# Substitutions in a minibinder against an Ilumatobacter pyridoxamine 5'-phosphate oxidase domain protein

The surface this binder covers is mostly β-strand, with aliphatic side chains, prolines and tyrosines lying among a few charged residues and neighbouring loops. It belongs to the pyridoxamine 5'-phosphate oxidase putative domain-containing protein from Ilumatobacter. All structures and binding outcomes here are predictions, with no experimental measurements behind them.

Target sequence: MHMSIPVAIDALEAKTQEYDYAYLLTVNDDQTPKIVAVRPVWDGATITIDEGGRSARNSAARSTVTISYPPLDPTGYTLIIDGTASVDTAGEAVTISVAPTGAVLHRPAPAGFEAAADGCGHDCAPIDS

Starting 63-residue minibinder: RRPVETFQIALRLAIDGKRRMGTATIYRDDDGNYRADIRFDDGLSFPSVDVEQDAAIPLRDRR

This is the structural model for those sequences.
């Protein structure tokens, strides 16, 4: 069982088509996280999100953001895309454009199988075979 | 066994100038609002973060 499986950036557009929606994760000015459910759309090599307000302000101020696609099936993988955001105000709607910098498929089930995304991954996951 | 009303997603964020890997546990409260408990691998945590626009519902783009 694999907890984190790298995804090539040039495969991301196709991979995201397997998901219904995502969460845009940004950082507020007070260094707390902000989470918004979104339906991102690809535009060439970037992922665009029509989301203004604080998410756009956050992205402009702190451009390292995450787009996380939860699995359709609860046993499936979360697709986690790290990216660098920029805010495009050319139209009437504010658009956040995210240039992916890395991505993984991840299962957030930390208990005992793999050392992926939990606090005890080194010692707690010796057994999965 | 009821359908999963909580799920976990892994994430990375730069909090306090440090890039951190963590997990958000997203759950729905009794009123149908989505919230997240976010825990980073280094021990930093943020409980009950409000999640805007439910994942199973259209964007709240009507604003």
């Amino acid at each position: 069982m694999h907890m984190s499986i790298p995804v090539a950036i040039d495969a991301l557009e196709a991979k995201t088509q397997e998901y219904d929606y995502a969460y845009l994760l940004t950082v507020n000015d007070d260094q707390t996280p902000k989470i918004v459910a979104v339906r991102p759309v690809w535009d060439g090599a970037t992922i665009t999100i029509d989301e203004g307000g604080r998410s756009a302000r956050n992205s402009a101020a702190r451009s390292t953001v995450t787009i996380s696609y939860p699995p359709l099936d609860p046993t499936g993988y979360t697709l986690i895309i790290d990216g660098t955001a920029s805010v495009d105000t050319a139209g009437e709607a504010v658009t956040i454009s995210v240039a992916p910098t890395g991505a993984v498929l991840h299962r957030p089930a930390p208990a005992g199988f793999e050392a992926a995304a939990d606090g005890c991954g080194h010692d707690c996951a010796p057994i999965d075979s | 066994r009821r359908p999963v009303e909580t799920f976990q997603i892994a994430l990375r964020l730069a909090i306090d100038g440090k890039r951190r890997m963590g997990t958000a546990t997203i759950y729905r409260d009794d009123d149908g609002n989505y919230r997240a408990d976010i825990r980073f691998d280094d021990g930093l945590s943020f409980p009950s973060v409000d999640v805007e626009q439910d994942a199973a519902i259209p964007l709240r783009d009507r604003r």

At the outset, the binder's first strand makes backbone hydrogen bonds to target Thr66 and Ser68, and a loop late in its sequence pairs with target Ile35 and Ala37. Each variant is made from the best design so far, the incumbent, and compared with it.

## Variant 1: p.Val51Ala and p.Glu52Ile

Introduce p.Val51Ala and p.Glu52Ile and what you get is no real shift in predicted binding. Binder Ala51 gives up valine's packing on target Tyr23 and Ile35. Binder Ile52 keeps the backbone bond to target Ile35, but loses the one to Ala37 and the Lys34 salt bridge. Removing a like charge near target Glu51 may compensate, though the pose also moves. Neither substitution is kept.

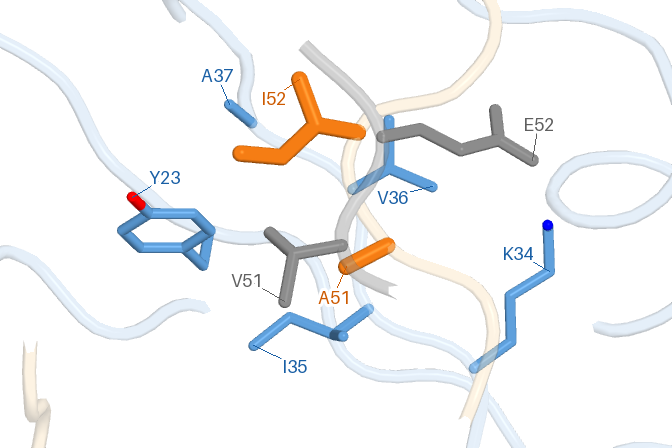
Substitutions p.Glu52Ile and p.Val51Ala near target Tyr23, Lys34 and Ile35, with old side chains gray, new ones orange and target residues blue. Dashes in these pictures mark polar contacts in a single prediction; the discussion ignores those that don't recur across predictions.

## Variant 2: p.Gln8Ile

If we introduce p.Gln8Ile, what we see is steady predicted binding. Either first-strand side chain rests against target Pro108. The added hydrogen bond to target Thr78 comes from the backbone and brings no evident benefit, so glutamine stays.

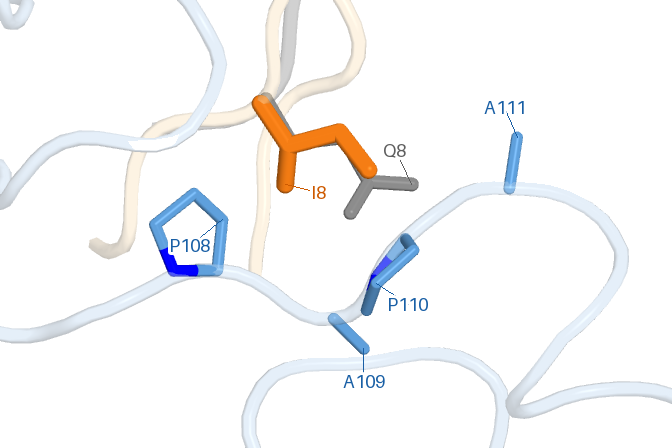
The p.Gln8Ile site beside target Pro108 to Ala111.

## Variant 3: p.Ile9Val and p.Leu59Ile

For p.Ile9Val with p.Leu59Ile, the computed verdict is a gain. Binder Val9 touches the same target residues as isoleucine: Tyr23, Ser68 and Pro70. Binder loop residue 59 leaves target Val38 and Arg39 and only grazes Tyr21 and Tyr23. As the pose shifts, binder Ala10 hydrogen-bonds to target Thr78 and binder Met21 meets target His106. This reseating may explain the gain, but neither substitution can be credited alone. Both are carried forward.

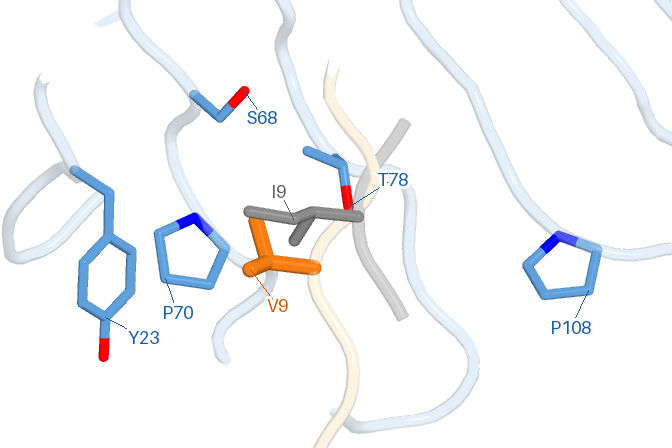
The p.Ile9Val site among target Tyr23, Ser68 and Pro70.

## Variant 4: p.Arg62Tyr

Carrying p.Arg62Tyr, the binder forms a predicted interaction stronger than the incumbent's. Near the binder's C terminus, arginine touches only target Pro74. Tyrosine lies against target Pro71, Asp73 and Pro74 and hydrogen-bonds to the Pro71 backbone. Aromatic rings sit well against prolines, which plausibly suits tyrosine to this loop. The substitution is kept.

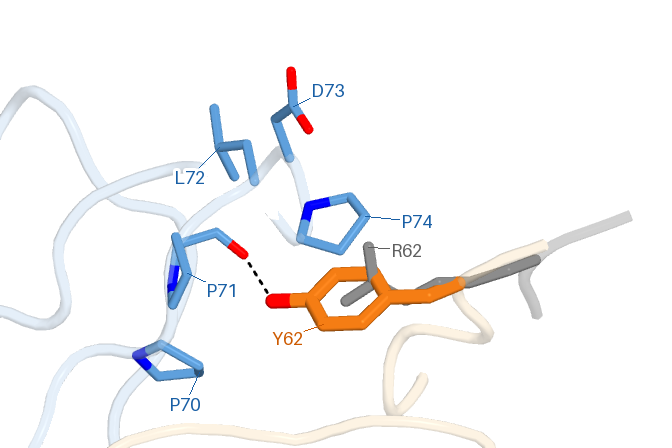
Substitution p.Arg62Tyr beside target Pro70 to Pro74.

## Variant 5: p.Phe7Asn

With p.Phe7Asn in place, predicted binding falls. Phe7, in the binder's first strand, covers target Tyr23, Ser68 and Pro70, whereas asparagine just brushes Tyr23. A small polar amide probably makes a poor partner for those two rings. The incumbent stands.

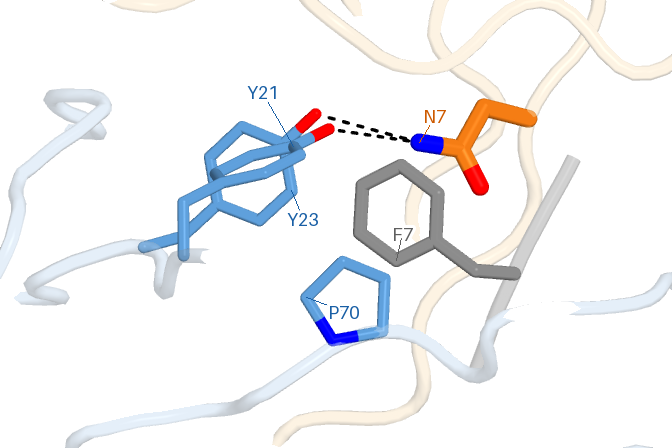
Substitution p.Phe7Asn near target Tyr21, Tyr23 and Pro70, with the old binder overlaid on the new pose.

## Variant 6: p.Phe7Thr and p.Arg19His

Modelled binding to the target, given p.Phe7Thr and p.Arg19His, stays about level. Binder Thr7 loses most of the ring's packing, and His19, in the binder's second strand, loses arginine's salt bridge to target Asp82. New contacts elsewhere, including a backbone bond from binder Ala10 to target Thr78, may help, but they do not really explain the tolerance. Neither substitution is kept.

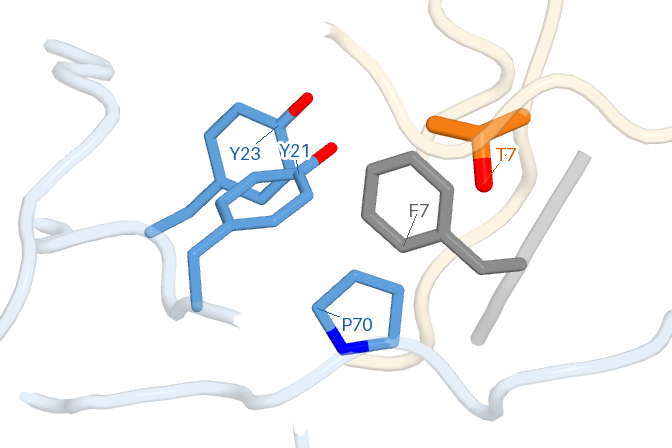
Substitution p.Phe7Thr near target Tyr21, Tyr23 and Pro70, with the old binder overlaid on the new pose.

## Variant 7: p.Tyr62Ile

Introduce p.Tyr62Ile and you get a decline in predicted binding. Isoleucine finds no lasting contact where tyrosine holds target Pro71, Asp73 and Pro74. It has neither ring nor hydroxyl, suggesting that hydrophobicity alone is insufficient here. Tyrosine stays.

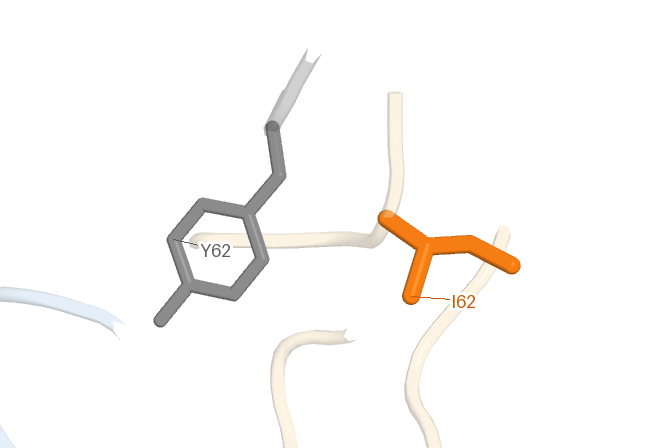
Substitution p.Tyr62Ile, with the old binder overlaid on the new pose and no target residue near enough to draw.

## Variant 8: p.Arg19Met

If we introduce p.Arg19Met, we see much looser predicted binding. Methionine is long but uncharged, so the salt bridge to target Asp82 gives way to glancing contact with Asp82 and Thr64. The missing charge pair is the likely cause, although the histidine double variant shows that its loss can be tolerated in another setting. Arginine stays.

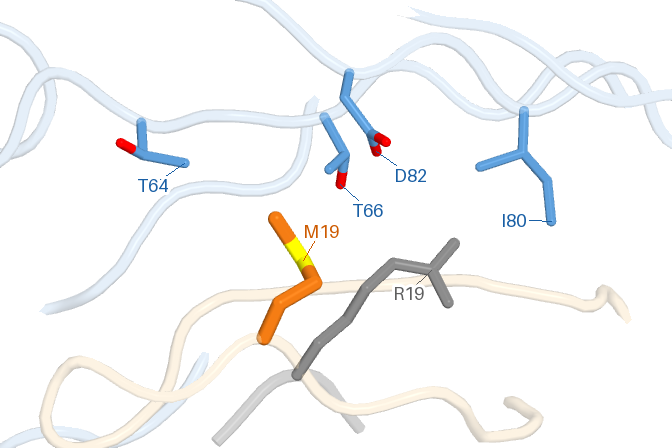
The p.Arg19Met site with target Thr64, Thr66, Ile80 and Asp82.

## Variant 9: p.Asp54Gln

The computed verdict on p.Asp54Gln is a gain. This binder loop residue keeps its backbone pairing with target Ala37, and now also packs against target Val38 and hydrogen-bonds to the backbones of Arg39 and Asp50. Glutamine reaches farther than aspartate and can donate hydrogen bonds as well as accept them. Shedding a negative charge near target Asp50 and Glu51 may also help. This variant becomes the incumbent.

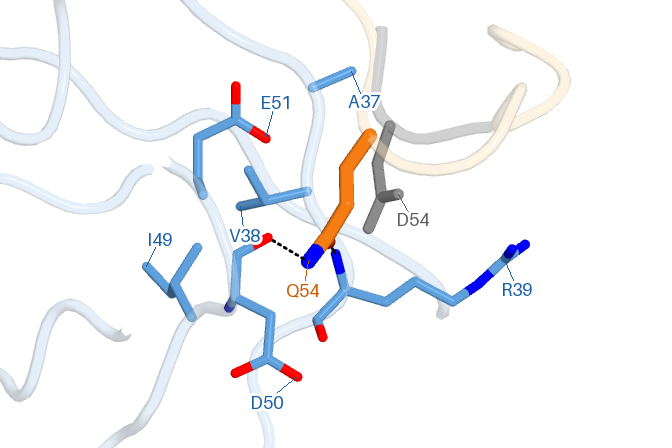
The p.Asp54Gln site with target Ala37, Val38, Arg39 and Asp50.

## Variant 10: p.Gln54Lys

Carrying p.Gln54Lys, the binder is predicted to roughly match the incumbent. Lysine keeps the bond to the target's Asp50 backbone and adds a salt bridge to target Glu51, but lets go of Ala37, Val38 and Arg39. It looks like an even trade, and glutamine remains.

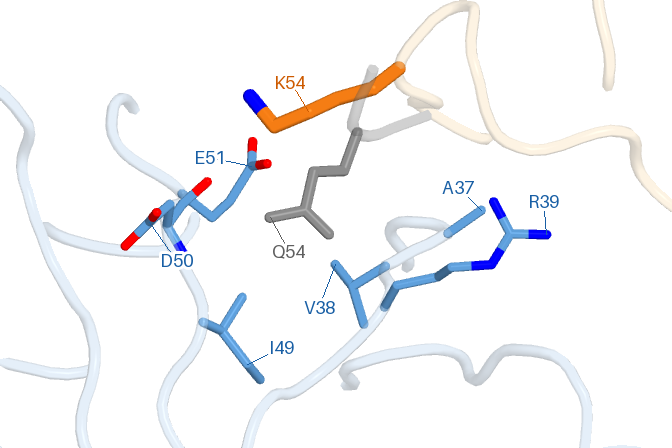
The p.Gln54Lys site with target Ala37, Arg39, Asp50 and Glu51.

## Variant 11: p.Arg19Gln

With p.Arg19Gln in place, modelled binding falls sharply. Arginine both packs against target Asp82 and pairs with its charge, while glutamine hardly reaches it. The pose shifts, and binder Glu5 loses target Tyr21, Tyr23 and Pro70. A neutral amide is apparently no replacement, and the variant is dropped.

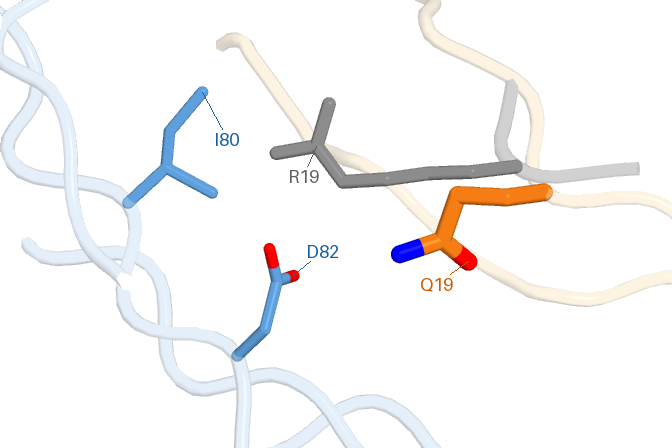
Substitution p.Arg19Gln near target Ile80 and Asp82.

## Variant 12: p.Phe46Leu

Predicted binding, given p.Phe46Leu, drops steeply. Phe46, in the binder's fourth strand, spans target Thr32 and Pro33, while leucine reaches only Pro33. The penalty is large for so small a contact change, so the flat ring may also support the binder's own fold. Phenylalanine stays.

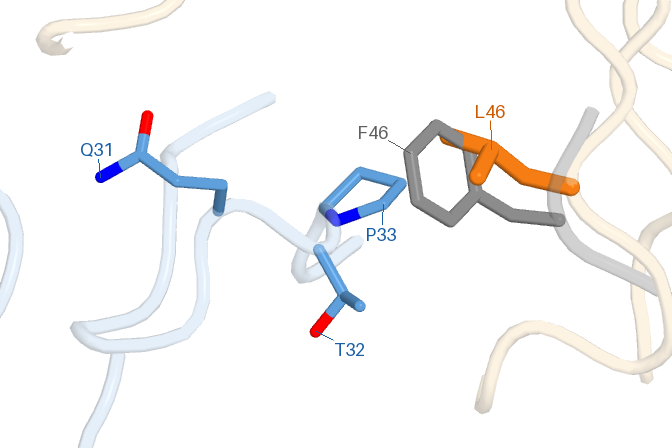
Substitution p.Phe46Leu beside target Gln31, Thr32 and Pro33.

## Variant 13: p.Leu11Val

Introduce p.Leu11Val and there is no appreciable shift in computed binding. Leucine, in the binder's first strand, nestles against target Leu25, Val27 and Pro33, whereas the shorter valine only skims Val27 and Thr66. The contacts do not explain why this costs so little. The incumbent is unchanged.

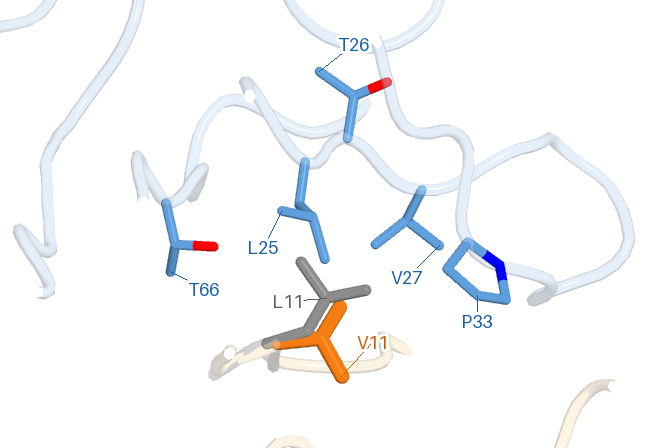
The p.Leu11Val site among target Leu25, Val27, Pro33 and Thr66.

## Variant 14: p.Ala10Leu

If we introduce p.Ala10Leu, the prediction is looser binding. The backbone bond to target Thr66 survives, and leucine adds packing on target Thr66 and Ile80. Those contacts give no reason for a loss, though leucine may be too bulky for the strand to settle comfortably. Alanine stays.

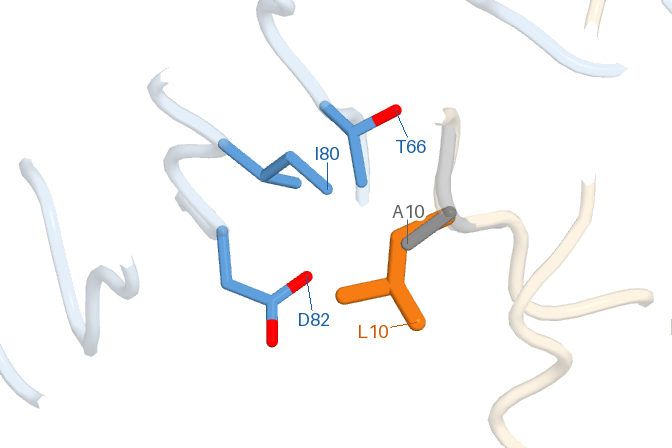
Substitution p.Ala10Leu near target Thr66, Ile80 and Asp82.

## Variant 15: p.Gln8Leu and p.Val51Trp

For p.Gln8Leu with p.Val51Trp, the predicted verdict is a loss. Binder Leu8 retains the backbone bonds to target Ser68 and Thr78, but lacks glutamine's side-chain bond to Thr78 and trades target Pro108 for His2 and Arg107. Binder Trp51 packs against target Tyr23, which valine only grazes. The lost bond or the added bulk could be responsible, and this pair cannot separate them. Both are discarded.

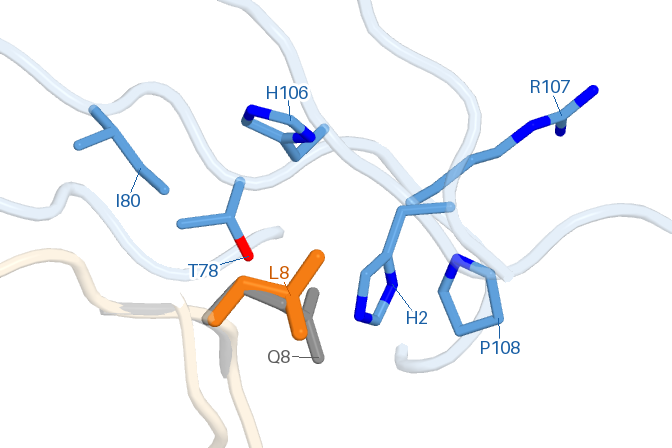
The p.Gln8Leu site with target His2, Thr78 and His106 to Pro108.

## Variant 16: p.Phe46Ile and p.Asp50Glu

Carrying p.Phe46Ile and p.Asp50Glu, the binder forms a weaker modelled interaction than the incumbent. Like leucine, binder Ile46 holds target Pro33 but loses Thr32. In the binder's loop, Asp50 scarcely touches target Ile35, while Glu50 pairs with its backbone and forms salt bridges to target Lys34 and Arg54. These may partly offset the missing ring, but the glutamate is not tested alone. Neither is kept.

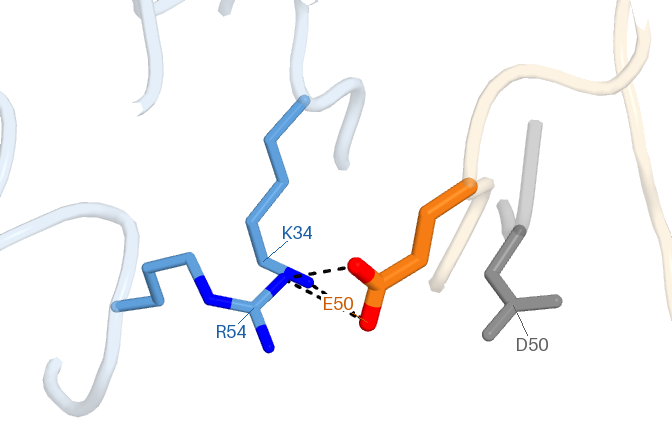
Substitution p.Asp50Glu with target Lys34 and Arg54.

## Variant 17: p.Arg19Glu

With p.Arg19Glu in place, predicted binding falls a long way. The salt bridge to target Asp82 disappears, and glutamate, presumably repelled by that carboxylate, merely brushes target Thr64. The pose moves, and binder Glu5 again loses its hold on target Tyr21, Tyr23 and Pro70. Arginine is retained.

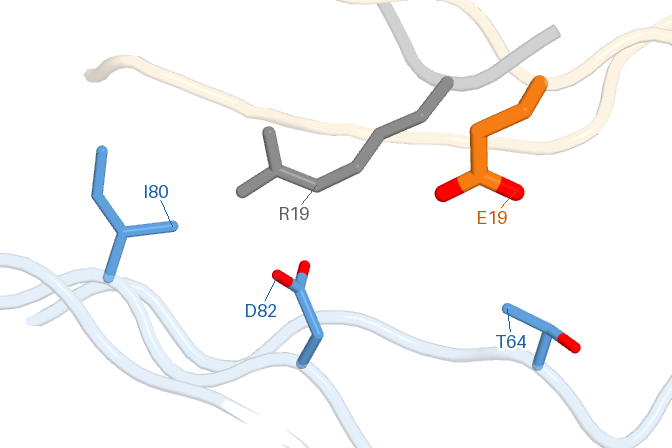
The p.Arg19Glu site with target Thr64, Ile80 and Asp82.

## Variant 18: p.Ile59Phe

Computed binding, given p.Ile59Phe, drops. Isoleucine in this binder loop rests on target Ala37, but phenylalanine finds no stable partner. The pose shifts here too, costing binder Glu5 the same contacts. The larger ring may not fit where the aliphatic side chain sits, and the incumbent stands.

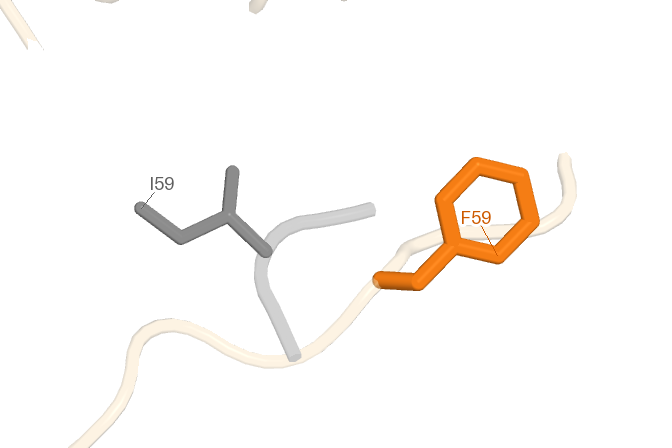
Substitution p.Ile59Phe, with the old binder overlaid on the new pose and no target residue near enough to draw.

## Variant 19: p.Ala10Val

Introduce p.Ala10Val and what you get is essentially unchanged predicted binding. Valine keeps the backbone bond to target Thr66 and adds packing on Thr66 and Ile80, just as leucine does. Since only leucine is penalized, the position seems to accept modest bulk without rewarding it. Alanine stays.

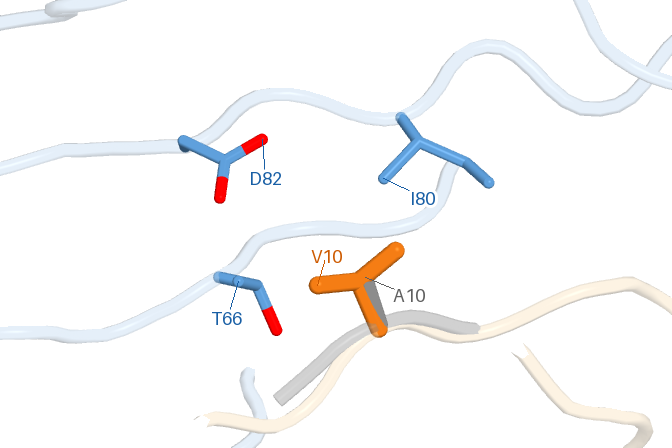
Substitution p.Ala10Val near target Thr66, Ile80 and Asp82.

## What this target wants from a binder

The best design overall is variant 9, which carries p.Ile9Val, p.Asp54Gln, p.Leu59Ile and p.Arg62Tyr. It is predicted to bind far better than the start, and its interface is modelled with confidence.

Final sequence: RRPVETFQVALRLAIDGKRRMGTATIYRDDDGNYRADIRFDDGLSFPSVDVEQQAAIPIRDYR

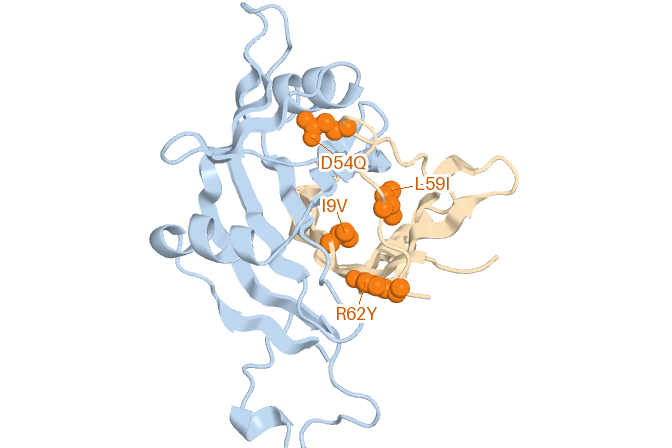
The whole final complex, with the target pale blue, the binder pale orange and side chains that differ from the start as orange spheres.

The predictions most strongly favor keeping binder Arg19 opposite target Asp82 and binder Phe46 over target Thr32 and Pro33. Methionine, glutamine or glutamate at 19 is very costly, and histidine is tolerated in its only test, alongside p.Phe7Thr. Both variants with an aliphatic residue at 46 lose ground.

In the binder's loops, the predictions favor tyrosine at 62 against the target's proline-rich loop, and a long hydrogen-bond donor at 54, glutamine or lysine, that reaches the target's Asp50 backbone. They prefer isoleucine to phenylalanine at binder position 59, though its advantage over leucine is seen only together with Val9.

The binder's first strand supplies backbone bonds to target Thr66, Ser68 and Thr78, and accepts some side-chain changes at 8, 10 and 11. Here the predictions favor keeping alanine or valine at 10 and phenylalanine at 7, and avoiding leucine at the former and asparagine at the latter. Added hydrophobic contact alone is no guarantee of better predicted binding.